The target was the glycine cleavage system H protein of Phenylobacterium zucineum: MRFTKDHEWVALDGDVATIGITAHAAEQLGDVVFVEVPEVGRQVKAGDAFAVVESVKAASDVYAPVTGEVVEANEALSGAPETVNAEPEAGGWFAKVRVADPAELDGLMDKAAYDAFVANS

The starting design was a helical minibinder of 70 residues: SEEEERRRQYRRHIRIMRRIIRRMENNGADEAVLDNFEKLIRMVMERYGRTPELEELYERLLALLERARQ

The two are predicted to dock like this:
Amino acid sequence: MRFTKDHEWVALDGDVATIGITAHAAEQLGDVVFVEVPEVGRQVKAGDAFAVVESVKAASDVYAPVTGEVVEANEALSGAPETVNAEPEAGGWFAKVRVADPAELDGLMDKAAYDAFVANS
Amino acid sequence: SEEEERRRQYRRHIRIMRRIIRRMENNGADEAVLDNFEKLIRMVMERYGRTPELEELYERLLALLERARQ
């Protein structure tokens, strides 16, 4: 599992990356009440805002950590946004992207680096 | 200041909610999505009051709900 400075996680299986927000991000947001997931078929570049997560406390864009095509979106979050708080790094995934450039993952943090980043933030 | 931070968070809520509602007006949305958006607006109204911007968003949401139920 890889991590971004914007608190997204990435889990690669073959050429398909599953993406969500970290448990830390979900905790900082508080109770999530609204999620917008990307449309399947959308082409994204690393750094594009491609999803939204909202609580009363905060509104946040979710940025694509990799370049590619959205091949699956977690539509269940639209009806049950609290899943992001309950299972942020499991059932609370936002989207799956077929990765165009797997080398982009080499620039992301591993768990130890991310934990250090959060501790120093 | 705390007042500046509160205004900044309010403006961010409005900006993002306007972007979302424009997409829903253009593309449509399921009733469950609209119900959750209504919940968001009501909770933000509870925190910030019934501002003109939130009243506008709420009226636009009601129009979307009416379309979805036809």

The site comprised the target's strand residues V33, F34, E36, V52, E54 and A58 to D61, the S55 to K57 loop, and the stretch from L77 to P81. The binder met it with its first two helices. All structures and outcomes described here were computed, and none was tested experimentally. Each variant was compared with the best design so far, termed the reference.

## Variant 1: positions 13 and 20

Substituting H to Y at position 13 and I to V at position 20 greatly reduced predicted binding. In the reference, H13 hydrogen-bonded to the target's E54 and V56 backbone, while I20 rested against its F34 and V52. The variant could not be placed reliably, leaving the cause unresolved.

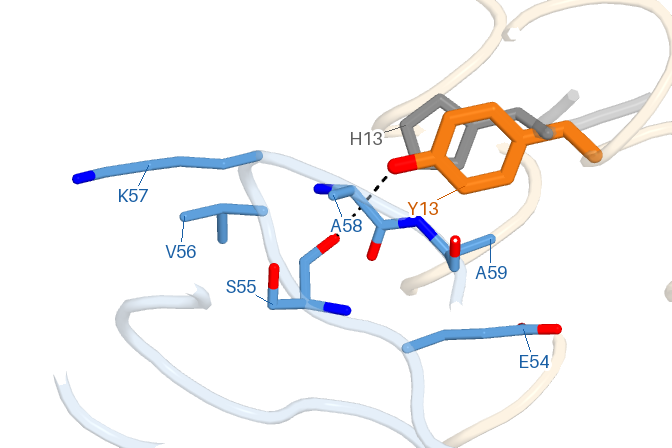
H to Y at position 13 near target residues E54 to A59, with the old side chain gray, the new one orange and target residues blue. The close-ups each come from a single predicted structure, whose polar contacts are dashed; the text follows the consensus of the predictions, so the two can differ.

## Variant 2: position 20

With I to S at position 20, the design came out ahead in the prediction and became the reference. Serine gave up the target's V52, kept F34 and hydrogen-bonded to E36, suggesting that a small polar group suited this boundary between aromatic and acidic surface. Elsewhere, the binder's R47 gained hydrogen bonds to the target's V56 and K57 backbone, while H13 lost its bond to E54.

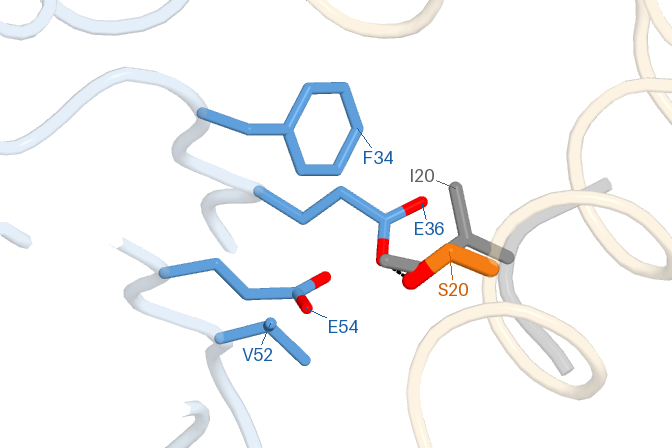
I to S at position 20, beside target F34, E36, V52 and E54.

## Variant 3: position 16

Computed binding went down with I to L at position 16. Isoleucine had lain against the target's V52, E54, A59 and S60, whereas leucine reached only A59 and S60. Branching close to the backbone probably fitted this strand surface better.

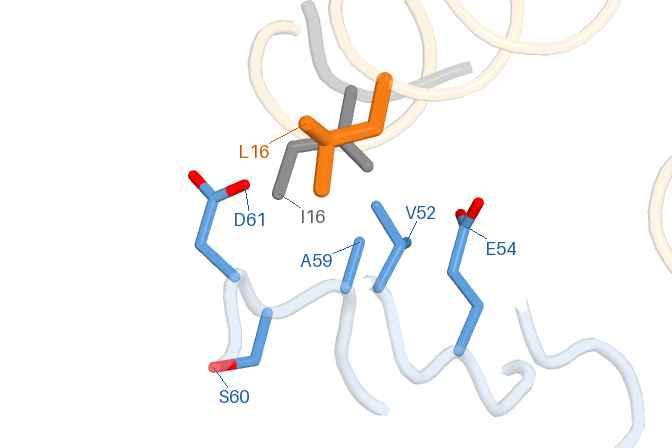
I to L at position 16, with target V52, E54, A59, S60 and D61.

## Variant 4: positions 16 and 47

A variant combining I to L at position 16 with R to Q at position 47 scored below the reference. Leucine retained the target's V52 this time but again missed E54. Glutamine touched the target's V56 without arginine's backbone hydrogen bonds, although the leucine alone might have explained the decline.

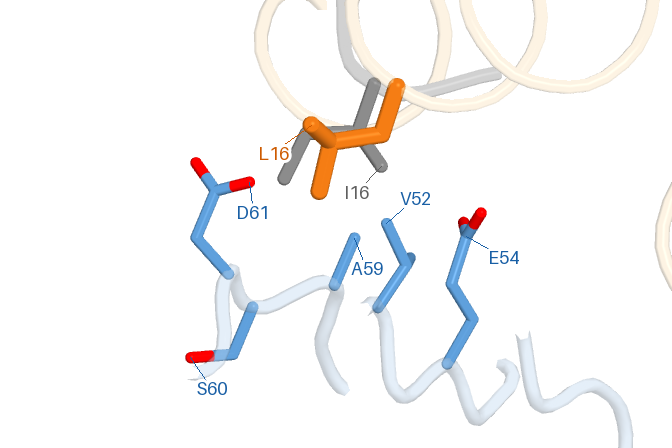
I to L at position 16, among target V52, E54, A59, S60 and D61.

## Variant 5: positions 9 and 20

The predicted effect of Q to D at position 9 with S to K at position 20 was strongly negative. Q9 had only grazed the target's K57 and A58, while S20 had engaged F34 and E36. Lysine may have been too long for that space, but no dependable arrangement emerged to show this.

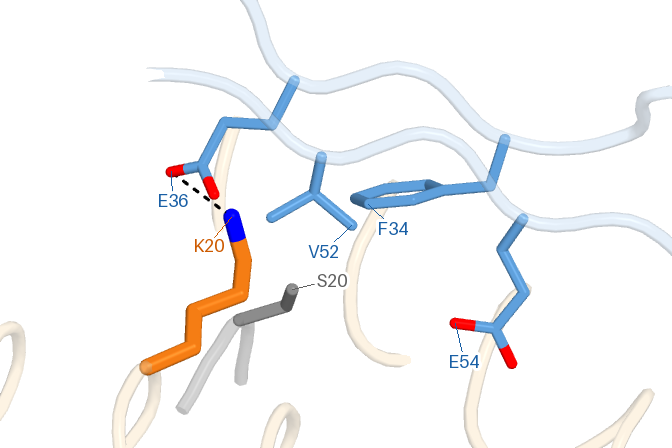
S to K at position 20, near target F34, E36, V52 and E54.

## Variant 6: positions 9 and 13

Q to F at position 9 and H to E at position 13 left the design far behind in the prediction. F9 found no lasting partner. Histidine had bonded to the target's V56 backbone and packed against V56, A58 and A59. Glutamate instead brought a negative charge near the target's E54, a likely source of repulsion.

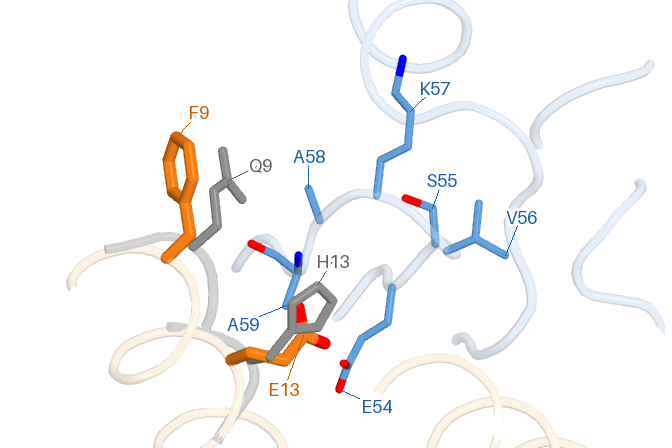
H to E at position 13 and Q to F at position 9, with target E54 to A59.

## Variant 7: positions 40 and 47

Predicted binding was essentially unchanged by L to I at position 40 with R to M at position 47, and the reference stood. I40 kept the target's V33 and F34 while exchanging E54 for S55. M47 lost the backbone hydrogen bonds but still covered the target's V56, so nonpolar contact may have sufficed there.

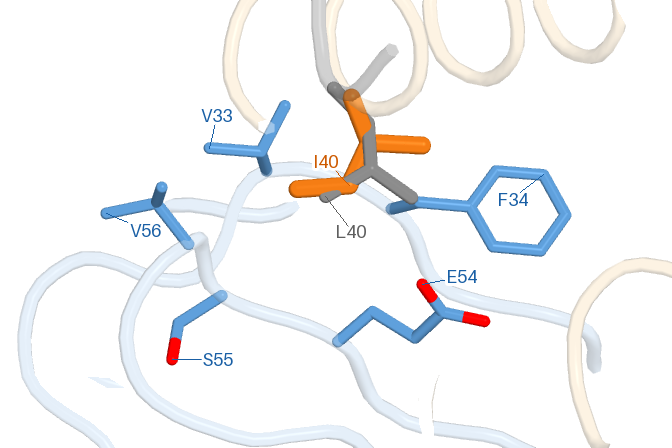
L to I at position 40, beside target V33, F34 and E54 to V56.

## Variant 8: positions 9 and 36

Computed binding fell sharply with Q to E at position 9 and N to V at position 36. Residue 9 remained peripheral. N36 had hydrogen-bonded to the target's S78 backbone and touched P81, whereas valine met only F34. Losing that polar link plausibly contributed.

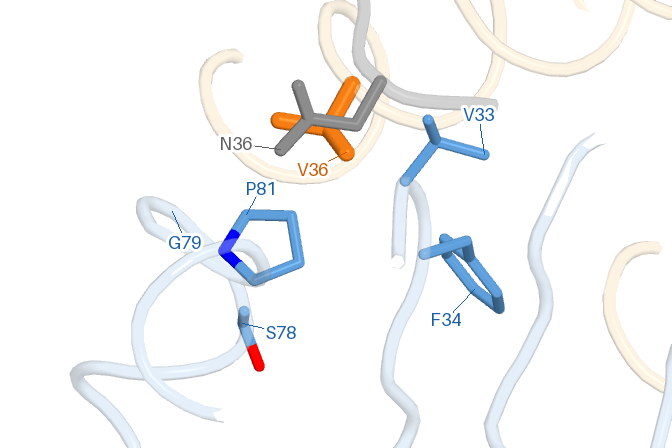
N to V at position 36, with target V33, F34, S78, G79 and P81.

## Variant 9: positions 23 and 43

With R to E at position 23 and M to F at position 43, the design scored far below the reference. The salt bridge from R23 to the target's E36 disappeared, while F43 contacted the target's V33 and V56 as methionine had. Charge reversal was the more evident explanation, though the ring's bulk could not be excluded.

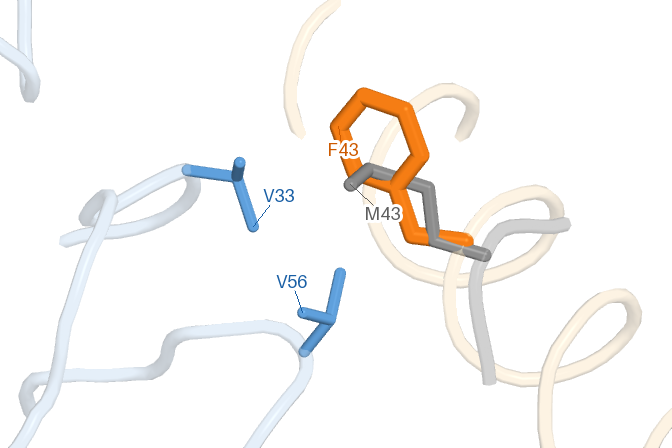
M to F at position 43, beside target V33 and V56.

## Variant 10: position 62

L to Q at position 62 had no appreciable predicted effect and was not retained. Neither side chain, on the binder's third helix, made sustained contact with the target.

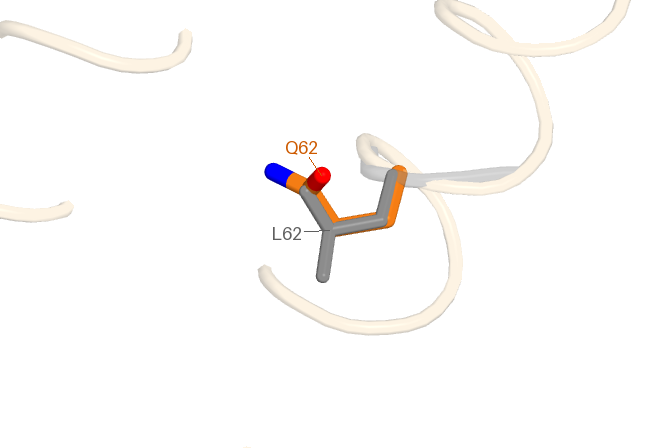
L to Q at position 62, with no target residue near enough to draw.

## Variant 11: positions 12 and 39

Predicted binding was much reduced by R to H at position 12 with K to P at position 39. Histidine preserved arginine's hydrogen bond to the target's A59 backbone. Lysine had merely brushed the target's V33, but proline, lacking a backbone amide hydrogen, probably distorted the second helix. Consistent with a wider shift, the binder's H13, S20 and N36 all lost contacts.

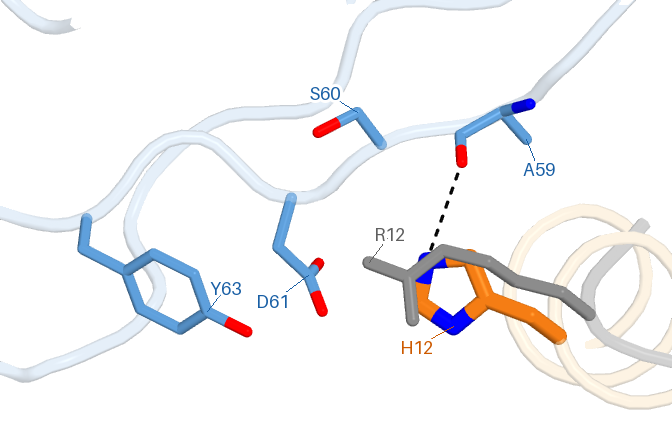
R to H at position 12, near target A59, S60, D61 and Y63.

## Variant 12: positions 43 and 47

M to L at position 43 together with R to K at position 47 improved predicted binding, giving a new reference. Both residues still packed against the target's V56, but L43 lost the target's V33 and K47 lacked arginine's backbone hydrogen bonds. The contacts did not explain the gain, and neither substitution was tested alone.

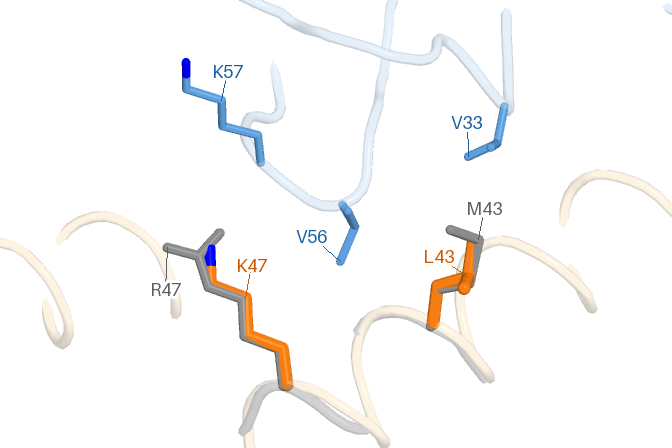
R to K at position 47 and M to L at position 43, with target V33, V56 and K57.

## Variant 13: positions 16 and 35

The design scored level with the reference after I to V at position 16 and D to E at position 35, so neither was kept. Valine held the target's V52, E54 and A59, losing only S60, and residue 35 stayed out of contact. Valine shares isoleucine's branching, which may explain why it was tolerated where leucine was not.

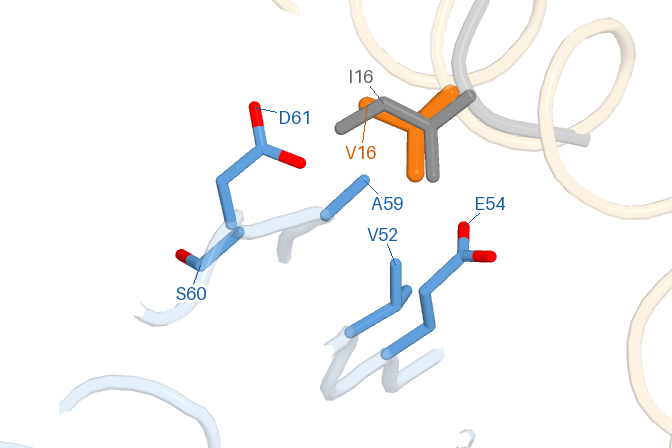
I to V at position 16, with target V52, E54, A59, S60 and D61.

## Variant 14: positions 9 and 17

The predicted effect was strongly negative for Q to F at position 9 with M to L at position 17. F9 lost glutamine's slight contact with the target, and L17, like methionine, only skimmed its E54. The binder's H13 shifted its backbone bond from the target's V56 to S55, but these modest changes did not readily account for so large a fall.

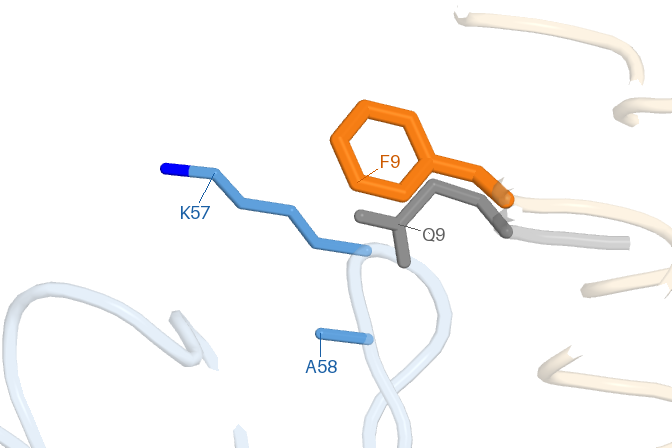
Q to F at position 9, near target K57 and A58.

## Variant 15: positions 13 and 37

H to L at position 13 and F to R at position 37 put the design far behind in the prediction, with no trustworthy placement on the target. Leucine could not supply histidine's hydrogen bond to the target's V56, and arginine put a charge where F37 had met the target's F34. Either could have been responsible.

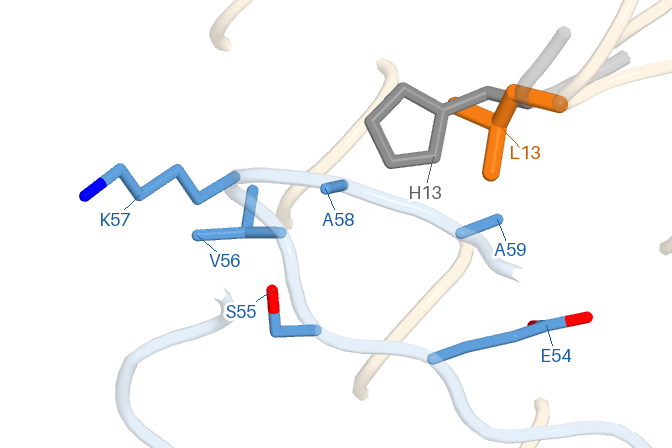
H to L at position 13, beside target E54 to A59.

## Variant 16: positions 36 and 44

Computed binding went up with N to D at position 36 and V to L at position 44, and this variant became the reference. D36 hydrogen-bonded to the target's G79 backbone in place of S78, kept P81 and added F34. The longer L44 packed against the target's V56, which valine had scarcely reached, and the binder's K47 gained a bond to that residue's backbone. Both substitutions offered plausible gains that could not be separated.

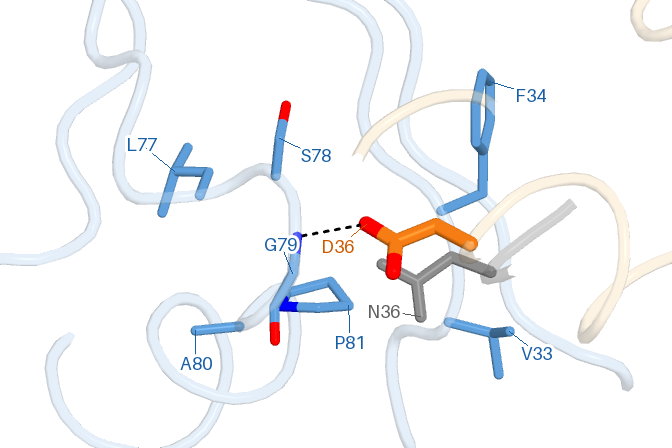
N to D at position 36, with target V33, F34 and L77 to P81.

## Variant 17: position 36

D to V at position 36 scored far below the reference. Valine touched the target's F34, G79 and P81 but could not hydrogen-bond to the loop, and the binder's A32, V33 and K39 also lost contacts. Together with variant 8, this suggested that position 36 needed a polar side chain able to engage the target's backbone.

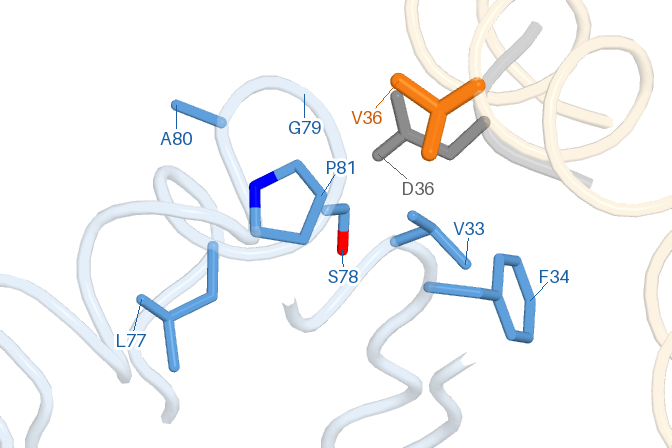
D to V at position 36, beside target V33, F34 and L77 to P81.

## The resulting design

Variant 16 was the best overall, with a confidently modelled interface and predicted binding far above that of the start. It carried I to S at position 20, N to D at 36, M to L at 43, V to L at 44 and R to K at 47.

Its sequence was: SEEEERRRQYRRHIRIMRRSIRRMENNGADEAVLDDFEKLIRLLMEKYGRTPELEELYERLLALLERARQ

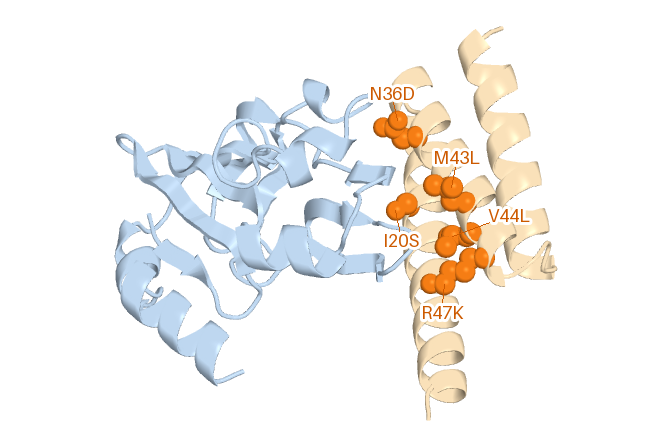
The whole final complex, with the target pale blue, the binder pale orange and side chains that differ from the start as orange spheres.

The predictions favored a nonpolar contact surface bordered by polar anchors. On the first helix, this meant isoleucine or valine at position 16 over the target's V52 and A59, and serine at 20 beside its F34 and E36. The best design also retained H13 against the target's S55 and V56 backbone, and R19 and R23 paired with its D61 and E36. On the second helix, the predictions favored aspartate or asparagine at 36 for the target's S78 and G79 loop. They also favored nonpolar residues at 37, 40, 43 and 44 over the target's V33, F34 and V56, with K47 alongside.

The clearest substitutions to avoid were leucine at binder position 16 and valine at 36. Paired substitutions also argued, less directly, against acidic residues at 13 or 23, a long side chain at 20, a charge at 37 and proline within the second helix. Every variant that replaced Q9 or H13 fared much worse in the prediction, although neither position was changed alone.